# Mutating a minibinder against a DUF86 domain-containing protein

The target is a DUF86 domain-containing protein from Gammaproteobacteria.

Target sequence: MNTDDLGNNYEPYVLALLEQLEQHISGLDELTDCILTRPLTFNERSAAERSLQVIVESAIGCSKHYLKAINKPVPSEARATIERLYEILALTSTDINDMRGAVGMRNAIIHDYLNLDWKKLEKILRTRKYKQVENYSKTILEKLLKL

Starting binder sequence: MPRRERFGGVRIPREAARELRRLLRRFKAGEASEADYERVAEAIVGLPPSEQARILAVALIKRGLSFSQFSRLKRVLRRAVKRLAQ

Modelled complex:
């Protein structure tokens, strides 16, 4: 068995996270298709908020796992964790400002829900900006499997 | 024993890698069909479920397979597994 391929210690984690991401991204794609033809209902907006939160939390989580895997300190703050990965990995395929924005959106959903600006979230759906979070996470998970 | 080759940094059966590359090329060309997904599913249906999941994850991580395609492959594979069990 070649353990430096798919069989490393992180495979079960990566497989589980990919399944979670697939569910939420597919849901966001469906809601985005709906928004093009009609306003979302209250329940649909709640689902979008939850899925946006979960995919950003997944990106933060896999970033922390990567830092632990390479024996680097894990910052306590989500923004610092993401920025650390851009520095260490010299990431260029996904704009760091898109991920900074994603962390900000997640923080607004968690801490400012009474004043949450649905127009901003709707724009994220219409422009499919959540795909940048998908791309970031896939990059980190790929690197984690290669360790 | 099917021969294996590297795909996205992991070893997978050569036939699976071939059909995945074909599906991705046809998708980019706007020519992908249900048959293309079925070819991938048929290439892996005889493998253990854990290996099937691993191959789908590799295709997704390779940046050429979208989550929509991943979901569709999972559904097509599930149907193929059911047919094999009957």
């Amino acid at each position: 068995m070649n353990t430096d391929d798919l069989g490393n210690n992180y495979e079960p984690y990566v497989l589980a996270l990919l399944e979670q991401l697939e569910q939420h991204i597919s849901g966001l794609d469906e809601l985005t298709d709906c928004i093009l033809t009609r306003p979302l209902t209250f329940n649909e907006r709640s689902a979008a908020e939850r899925s946006l939160q979960v995919i950003v939390e997944s990106a933060i989580g896999c970033s922390k796992h990567y830092l632990k895997a390479i024996n680097k300190p894990v910052p306590s703050e989500a923004r610092a964790t993401i920025e650390r990965l851009y520095e260490i990995l010299a990431l260029t395929s996904t704009d760091i400002n898109d991920m900074r924005g994603a962390v900000g959106m997640r923080n607004a959903i968690i801490h400012d829900y009474l004043n949450l600006d649905w127009k901003k979230l709707e724009k994220i759906l219409r422009t499919r900006k959540y795909k940048q979070v998908e791309n970031y996470s896939k990059t980190i998970l790929e690197k984690l499997l290669k360790l | 024993m099917p021969r294996r080759e590297r795909f996205g940094g992991v070893r997978i059966p050569r036939e699976a890698a071939r059909e995945l590359r074909r599906l991705l090329r046809r998708f980019k060309a706007g020519e992908a069909s249900e048959a293309d997904y079925e070819r991938v599913a048929e290439a892996i249906v005889g493998l253990p479920p854990s290996e099937q999941a691993r191959i789908l994850a590799v295709a997704l991580i390779k940046r050429g397979l979208s989550f929509s395609q991943f979901s569709r492959l999972k559904r097509v594979l599930r149907r193929a597994v059911k047919r094999l069990a009957q």

Every structure and binding outcome here comes from prediction, and none from measurement.

1. If the binder is given F70->Y and V81->Q, it is predicted to bind the target worse than the starting design. Both mutations add polarity to the binder's fourth helix. Neither design can be placed reliably on the target, so there are no contacts to explain the difference. The start remains the running best.

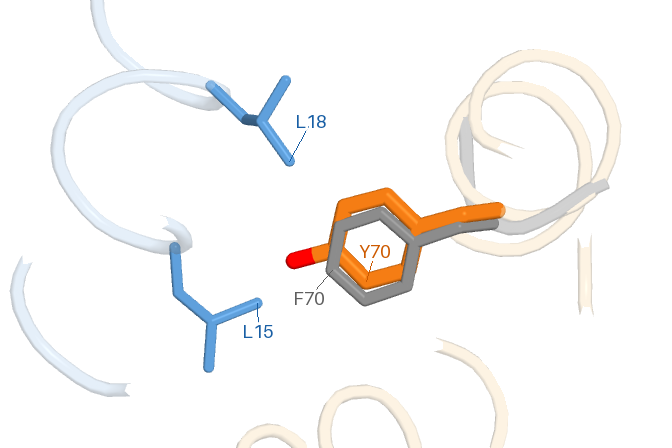
F70->Y is overlaid near target L15 and L18, with the old side chain gray, the new one orange and the target's residues blue. Only one of the repeated predictions is pictured each time, with dashes for its possible hydrogen bonds; some don't hold up in repeat predictions, and the text doesn't count them.

2. Under S50->Q and I61->L, both in the third helix, predicted binding is better. The binder now takes a defined position, with its L61 against target L18, K138, L141 and E142, while its Q50 makes no lasting contact. Leucine branches farther from the backbone than isoleucine and may fit this patch better, though neither mutation is tested alone. Both are carried forward.

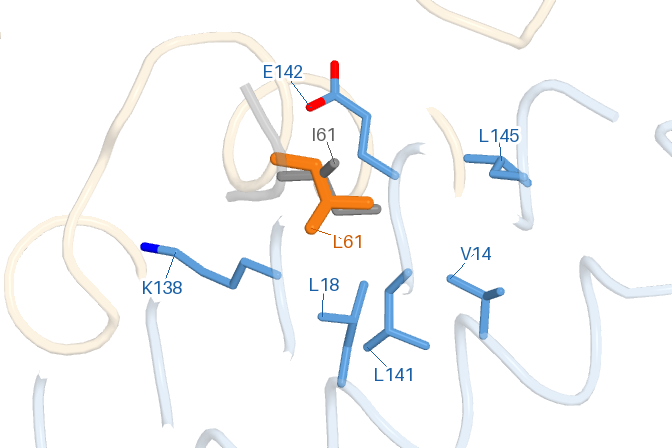
I61->L is shown with target V14, L18, K138, L141, E142 and L145.

3. The R4->F mutant's predicted affinity increases. In the binder's first strand, R4 forms a salt bridge with target D5, whereas F4 has no stable partner on the target, so the benefit is probably indirect. Elsewhere, binder Q50 gains a hydrogen bond to target E11, binder K62 meets target E142, and binder K74 pairs with target E19, while binder L65 loses its backbone hydrogen bond to target K138. F4 is kept.

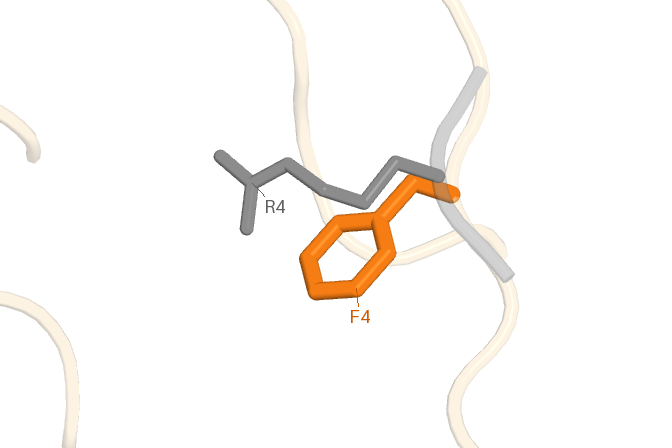
R4->F is shown with no target residue near enough to draw.

4. The next mutant carries R6->V and K74->E, and is predicted to bind far more weakly than the running best. Beforehand, binder R6 in the first strand forms a salt bridge with target D5, and binder K74 in the fourth helix bridges target E19 and E22. The mutant has no reliable placement. Losing both positive charges, and setting an acid opposite acids, plausibly accounts for this.

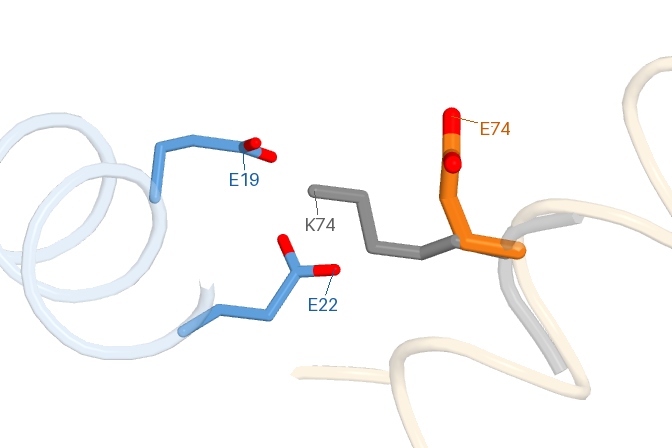
K74->E is overlaid near target E19 and E22.

5. Given F67->P and K74->A, the binder is predicted to bind worse. In the fourth helix, F67 lies against target L21, E22, I25, E134 and K138, but proline reaches only target S26. Alanine gives up the lysine's salt bridges and just grazes target E19. The binder shifts, gaining contacts with target N9, E11 and P12 while its L60 leaves target L18 and K138. The two larger side chains appear to help hold it in place.

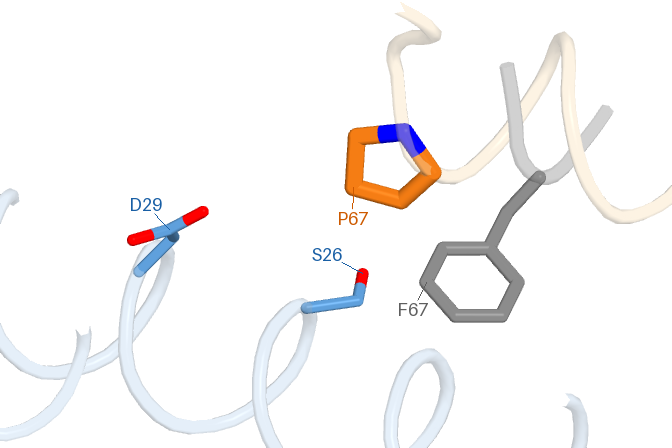
F67->P is overlaid near target S26 and D29.

6. Under V58->Y and F67->Y, predicted binding is far worse, and the binder's position becomes uncertain. Its V58, in the third helix, has no regular target contact to lose. Tyrosine at 67 adds a hydroxyl that may be hard to accommodate near target L21 and I25, but the extra bulk at 58 could also be responsible.

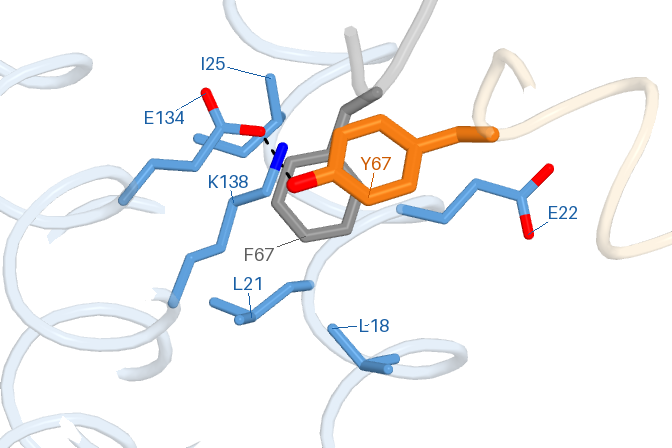
F67->Y is shown with target L18, L21, E22, I25, E134 and K138.

7. The V10->E and F67->I mutant's computed affinity falls sharply, with no dependable bound arrangement. Binder V10, in the second strand, normally rests against target L6, a nonpolar neighbor poorly suited to glutamate. Isoleucine keeps binder position 67 hydrophobic but lacks the broad ring that lies by target L21 and I25. Either change could contribute.

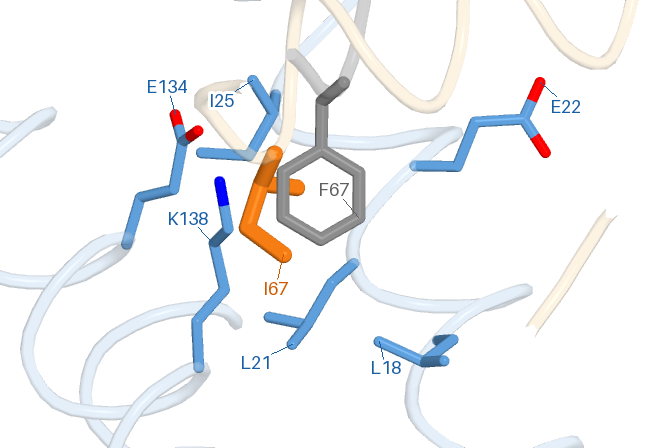
F67->I is overlaid near target L18, L21, E22, I25, E134 and K138.

8. With L61->H and S71->L, the binder is predicted to bind far more weakly than the running best, and it no longer docks convincingly. Histidine brings a polar ring to where binder L61 meets target L18, K138 and L141. In the fourth helix, leucine removes the hydroxyl of S71, a residue that hydrogen-bonds to target E22. Each substitution seems a poor chemical match for its surroundings.

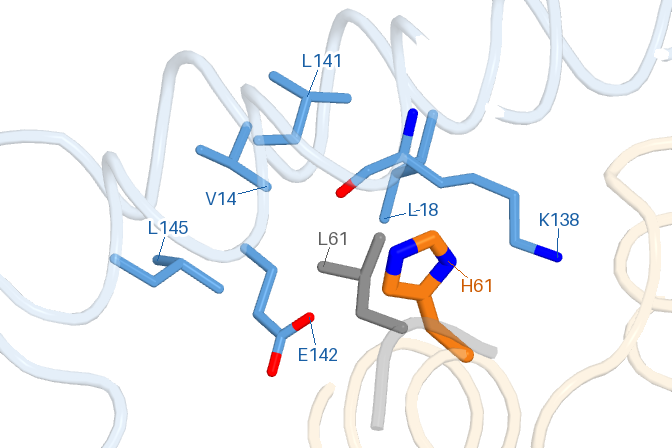
L61->H is overlaid near target V14, L18, K138, L141, E142 and L145.

9. If the binder receives V58->Y and L65->N, it is expected to bind far worse. Its position 58 still has no consistent target contact. In the binder's loop, L65 only brushes target K138, whereas N65 makes a backbone hydrogen bond to it, and binder F67 gains one to target E134. However, binder Q50 loses its bond to target E11, and binder L60 leaves target K138. These exchanges do not readily explain so large a drop.

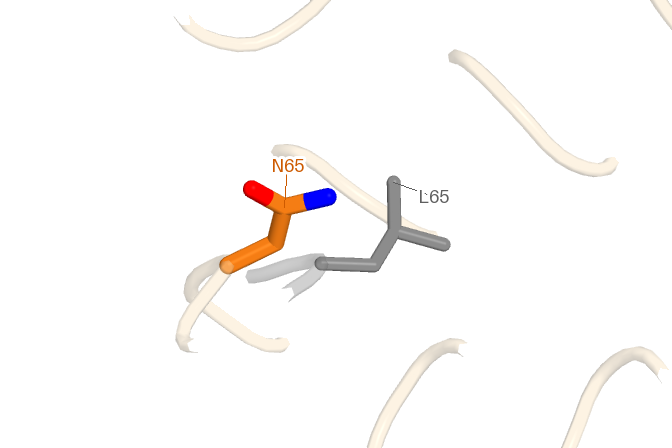
L65->N is shown with no target residue near enough to draw.

10. Under R6->H, modelled binding is worse. The arginine's salt bridge with target D5 gives way to a glancing contact between histidine and target D4, and binder Q50 loses its hydrogen bond to target E11. This lone mutation suggests that a long, positive side chain suits this acidic stretch better than a shorter, mostly neutral one.

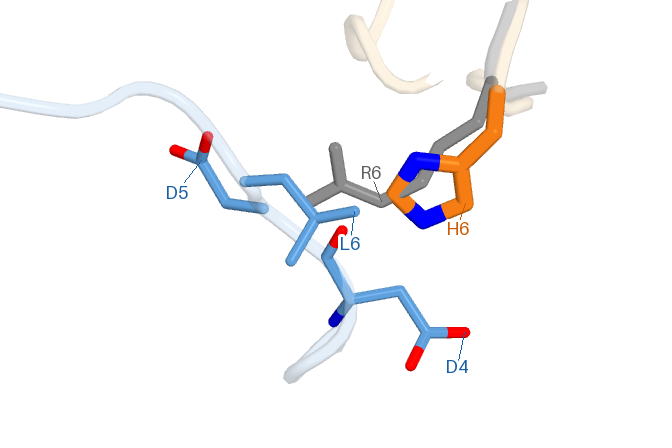
R6->H is overlaid near target D4, D5 and L6.

11. The Q50->N and L61->F mutant's predicted affinity decreases. The shorter asparagine loses glutamine's hydrogen bond to target E11. Phenylalanine sits against target E11, V14, L15 and L145 instead of leucine's partners L18, K138 and L141. The binder shifts, its F67 moving onto target L141, E142 and L145 and its R54 losing a salt bridge with target E11. The ring may be too large for the space that leucine occupies.

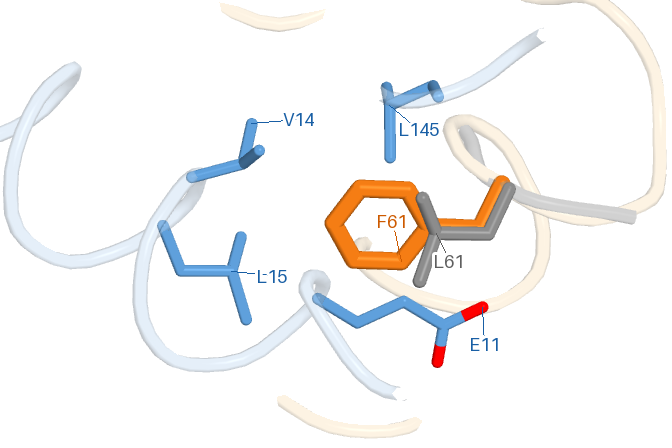
L61->F is overlaid near target E11, V14, L15 and L145.

12. The next mutant carries A43->L and F70->Y, and is predicted to bind far more strongly than the running best. Binder position 43, in the second helix, has no lasting target contact before or after, and either ring at 70 rests against target E22. Binder R54 gains contact with target L145, and binder L65 recovers its backbone hydrogen bond to target K138. Better packing within the binder may contribute, but the contacts do not show which mutation matters. F70->Y also appears in mutant 1, so its partner mutation or the background evidently counts. Both mutations are carried forward.

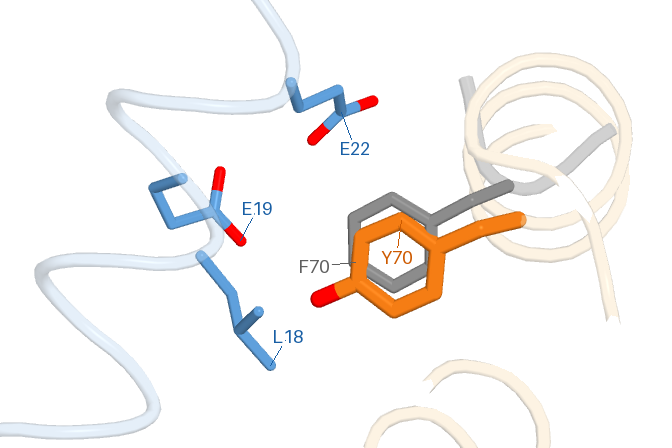
F70->Y is shown with target L18, E19 and E22.

13. Given R54->H and L61->V, both in the third helix, the binder is expected to bind about as well as before. Histidine stays against target E11 and L145, replacing the salt bridge to E11 with a hydrogen bond. Valine keeps target L18, K138 and E142 but no longer reaches L141. Preserving most of the packing seems sufficient, and the running best is unchanged.

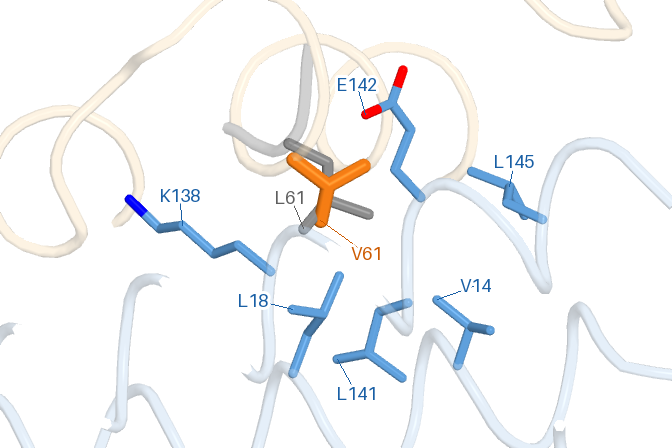
L61->V is shown with target V14, L18, K138, L141, E142 and L145.

14. Under L61->E and Y70->H, predicted binding is far worse, and no trustworthy complex emerges. Glutamate would place a negative charge where leucine meets target L18 and L141, beside the target's acidic E142. Histidine also shrinks the ring that lies against target E22. Burying the charge is a plausible cost, although the two effects cannot be separated.

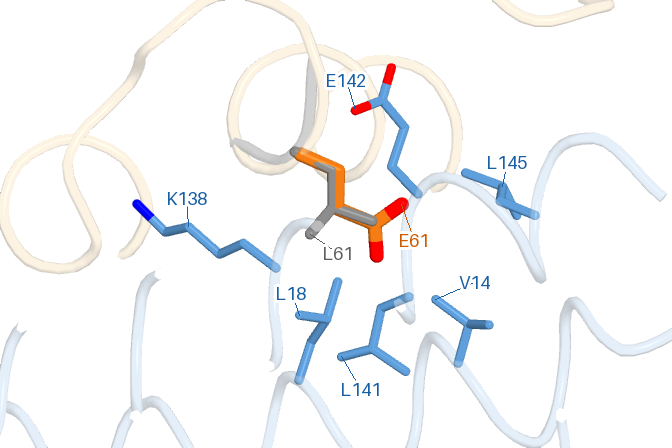
L61->E is overlaid near target V14, L18, K138, L141, E142 and L145.

15. When F67->P and K74->A are made in the current running best, computed affinity drops steeply. The pair removes the ring that contacts target L18, L21, E22, I25, E134 and K138, along with the salt bridges to target E19 and E22. Unlike mutant 5, this one has no clear placement, suggesting that binder L43 and Y70 cannot make up for those losses.

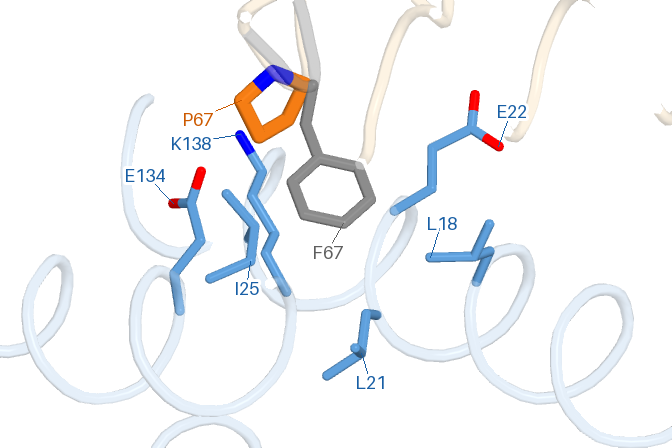
F67->P is overlaid near target L18, L21, E22, I25, E134 and K138.

16. With L61->P and F67->R, the binder is expected to bind far more weakly than the running best, and its position is unresolved. Proline may distort the third helix while removing leucine's packing against target L18 and L141. Arginine brings a charge to where phenylalanine covers the target's nonpolar L21 and I25.

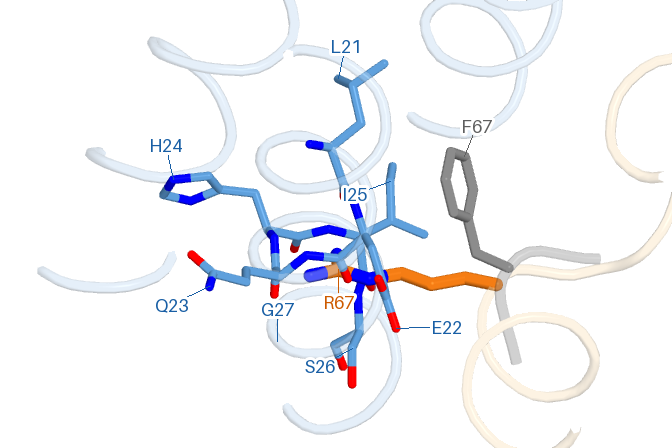
F67->R is overlaid near target residues L21 through G27.

17. If the binder is given A57->Q and K74->R, it is predicted to bind far worse. Its A57, in the third helix, lightly touches target L15, L18 and L145, where a longer, polar glutamine may not fit. Arginine retains the charge with which lysine pairs with target E19 and E22, but changes its shape and reach. Without a credible placement for the mutant, the cause remains open.

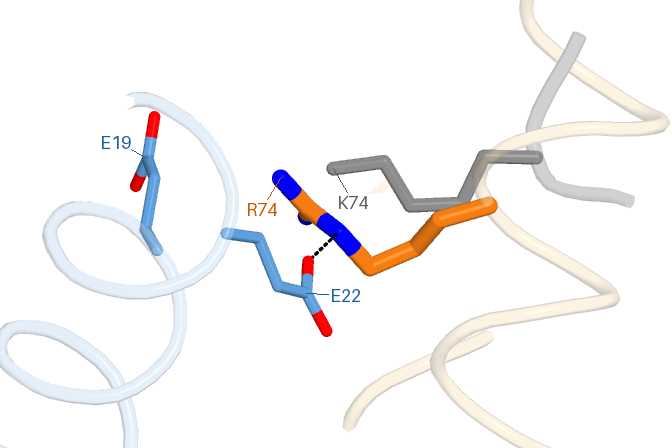
K74->R is shown with target E19 and E22.

18. Under Q50->M and L60->R, modelled binding is far worse, and the binder has no well-defined position. In the running best, Q50 only skims target E11, whereas L60, also in the third helix, lies against target L18 and K138. Arginine there would face both a hydrophobic side chain and a like charge, a plausible penalty, though the methionine may contribute too.

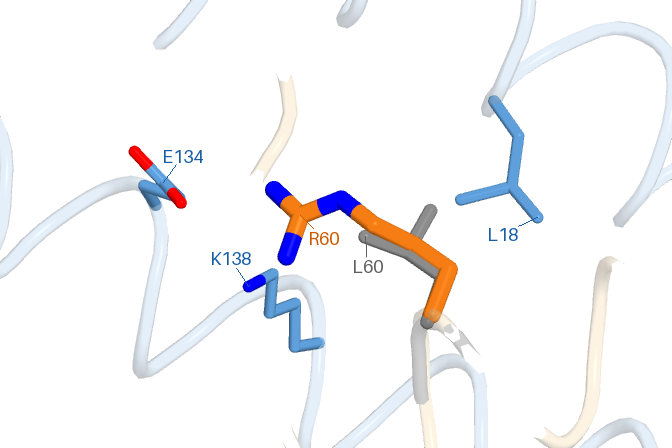
L60->R is overlaid near target L18, E134 and K138.

19. The R54->K and F67->W mutant's predicted affinity decreases. Lysine keeps the salt bridge with target E11 but touches target L15 instead of L145. Tryptophan retains most of phenylalanine's partners and adds a hydrogen bond to the backbone of target E134. The binder shifts, perhaps to accommodate the larger ring, and gains contacts with target D4. Meanwhile its L61 leaves target L18 and K138, and its K74 loses the salt bridge with target E22.

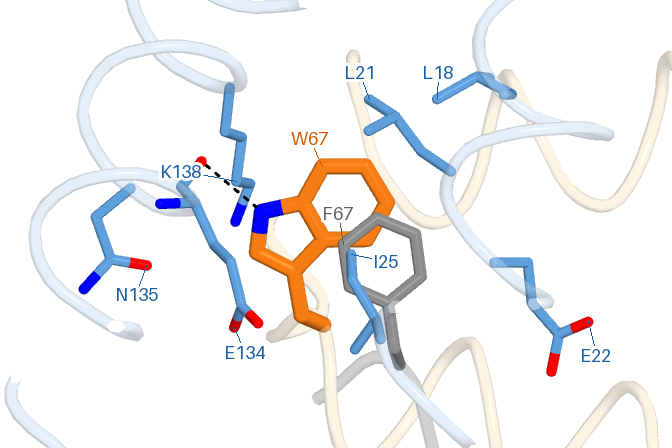
F67->W is shown with target L18, L21, E22, I25, E134, N135 and K138.

The best design overall is mutant 12, which carries R4->F, A43->L, S50->Q, I61->L and F70->Y. It is predicted to bind far better than the start, with a confidently modelled interface.

Final binder sequence: MPRFERFGGVRIPREAARELRRLLRRFKAGEASEADYERVAELIVGLPPQEQARILAVALLKRGLSFSQYSRLKRVLRRAVKRLAQ

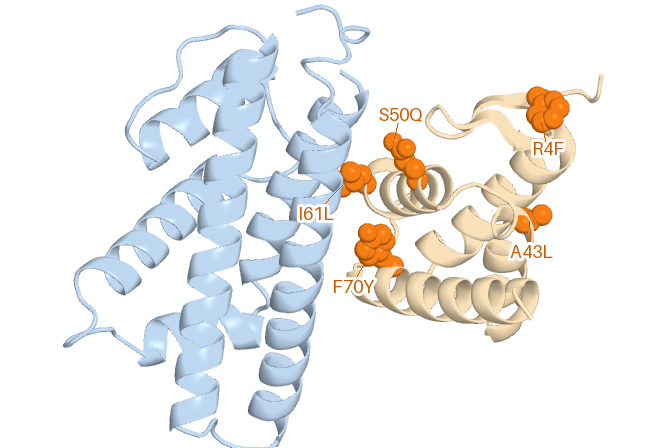
The final complex shows the target in pale blue and the binder in pale orange, with side chains that differ from the start as orange spheres.

For this target, the predictions favor a hydrophobic center supplied by the binder's third and fourth helices. Binder L60, L61 and F67 together cover target L18, L21, I25, K138 and L141. Binder position 61 suits leucine, with valine tolerated alongside R54->H. Phenylalanine fares best at 67, although every replacement comes with a second mutation. Small alanines at binder positions 53 and 57 sit close to target L15.

Around that center, the predictions favor positive or hydrogen-bonding partners for the target's acids: binder K74 for target E19 and E22, binder S71 for target E22, binder R54 for target E11, and binder R6 for target D5. The binder's Y70 adds aromatic packing against target E22, and its L65 makes a backbone hydrogen bond to target K138. The predictions disfavor mutants that put charge or proline in the hydrophobic center, enlarge binder positions 57, 58, 61 or 67, or remove the positive charge at 6 or 74.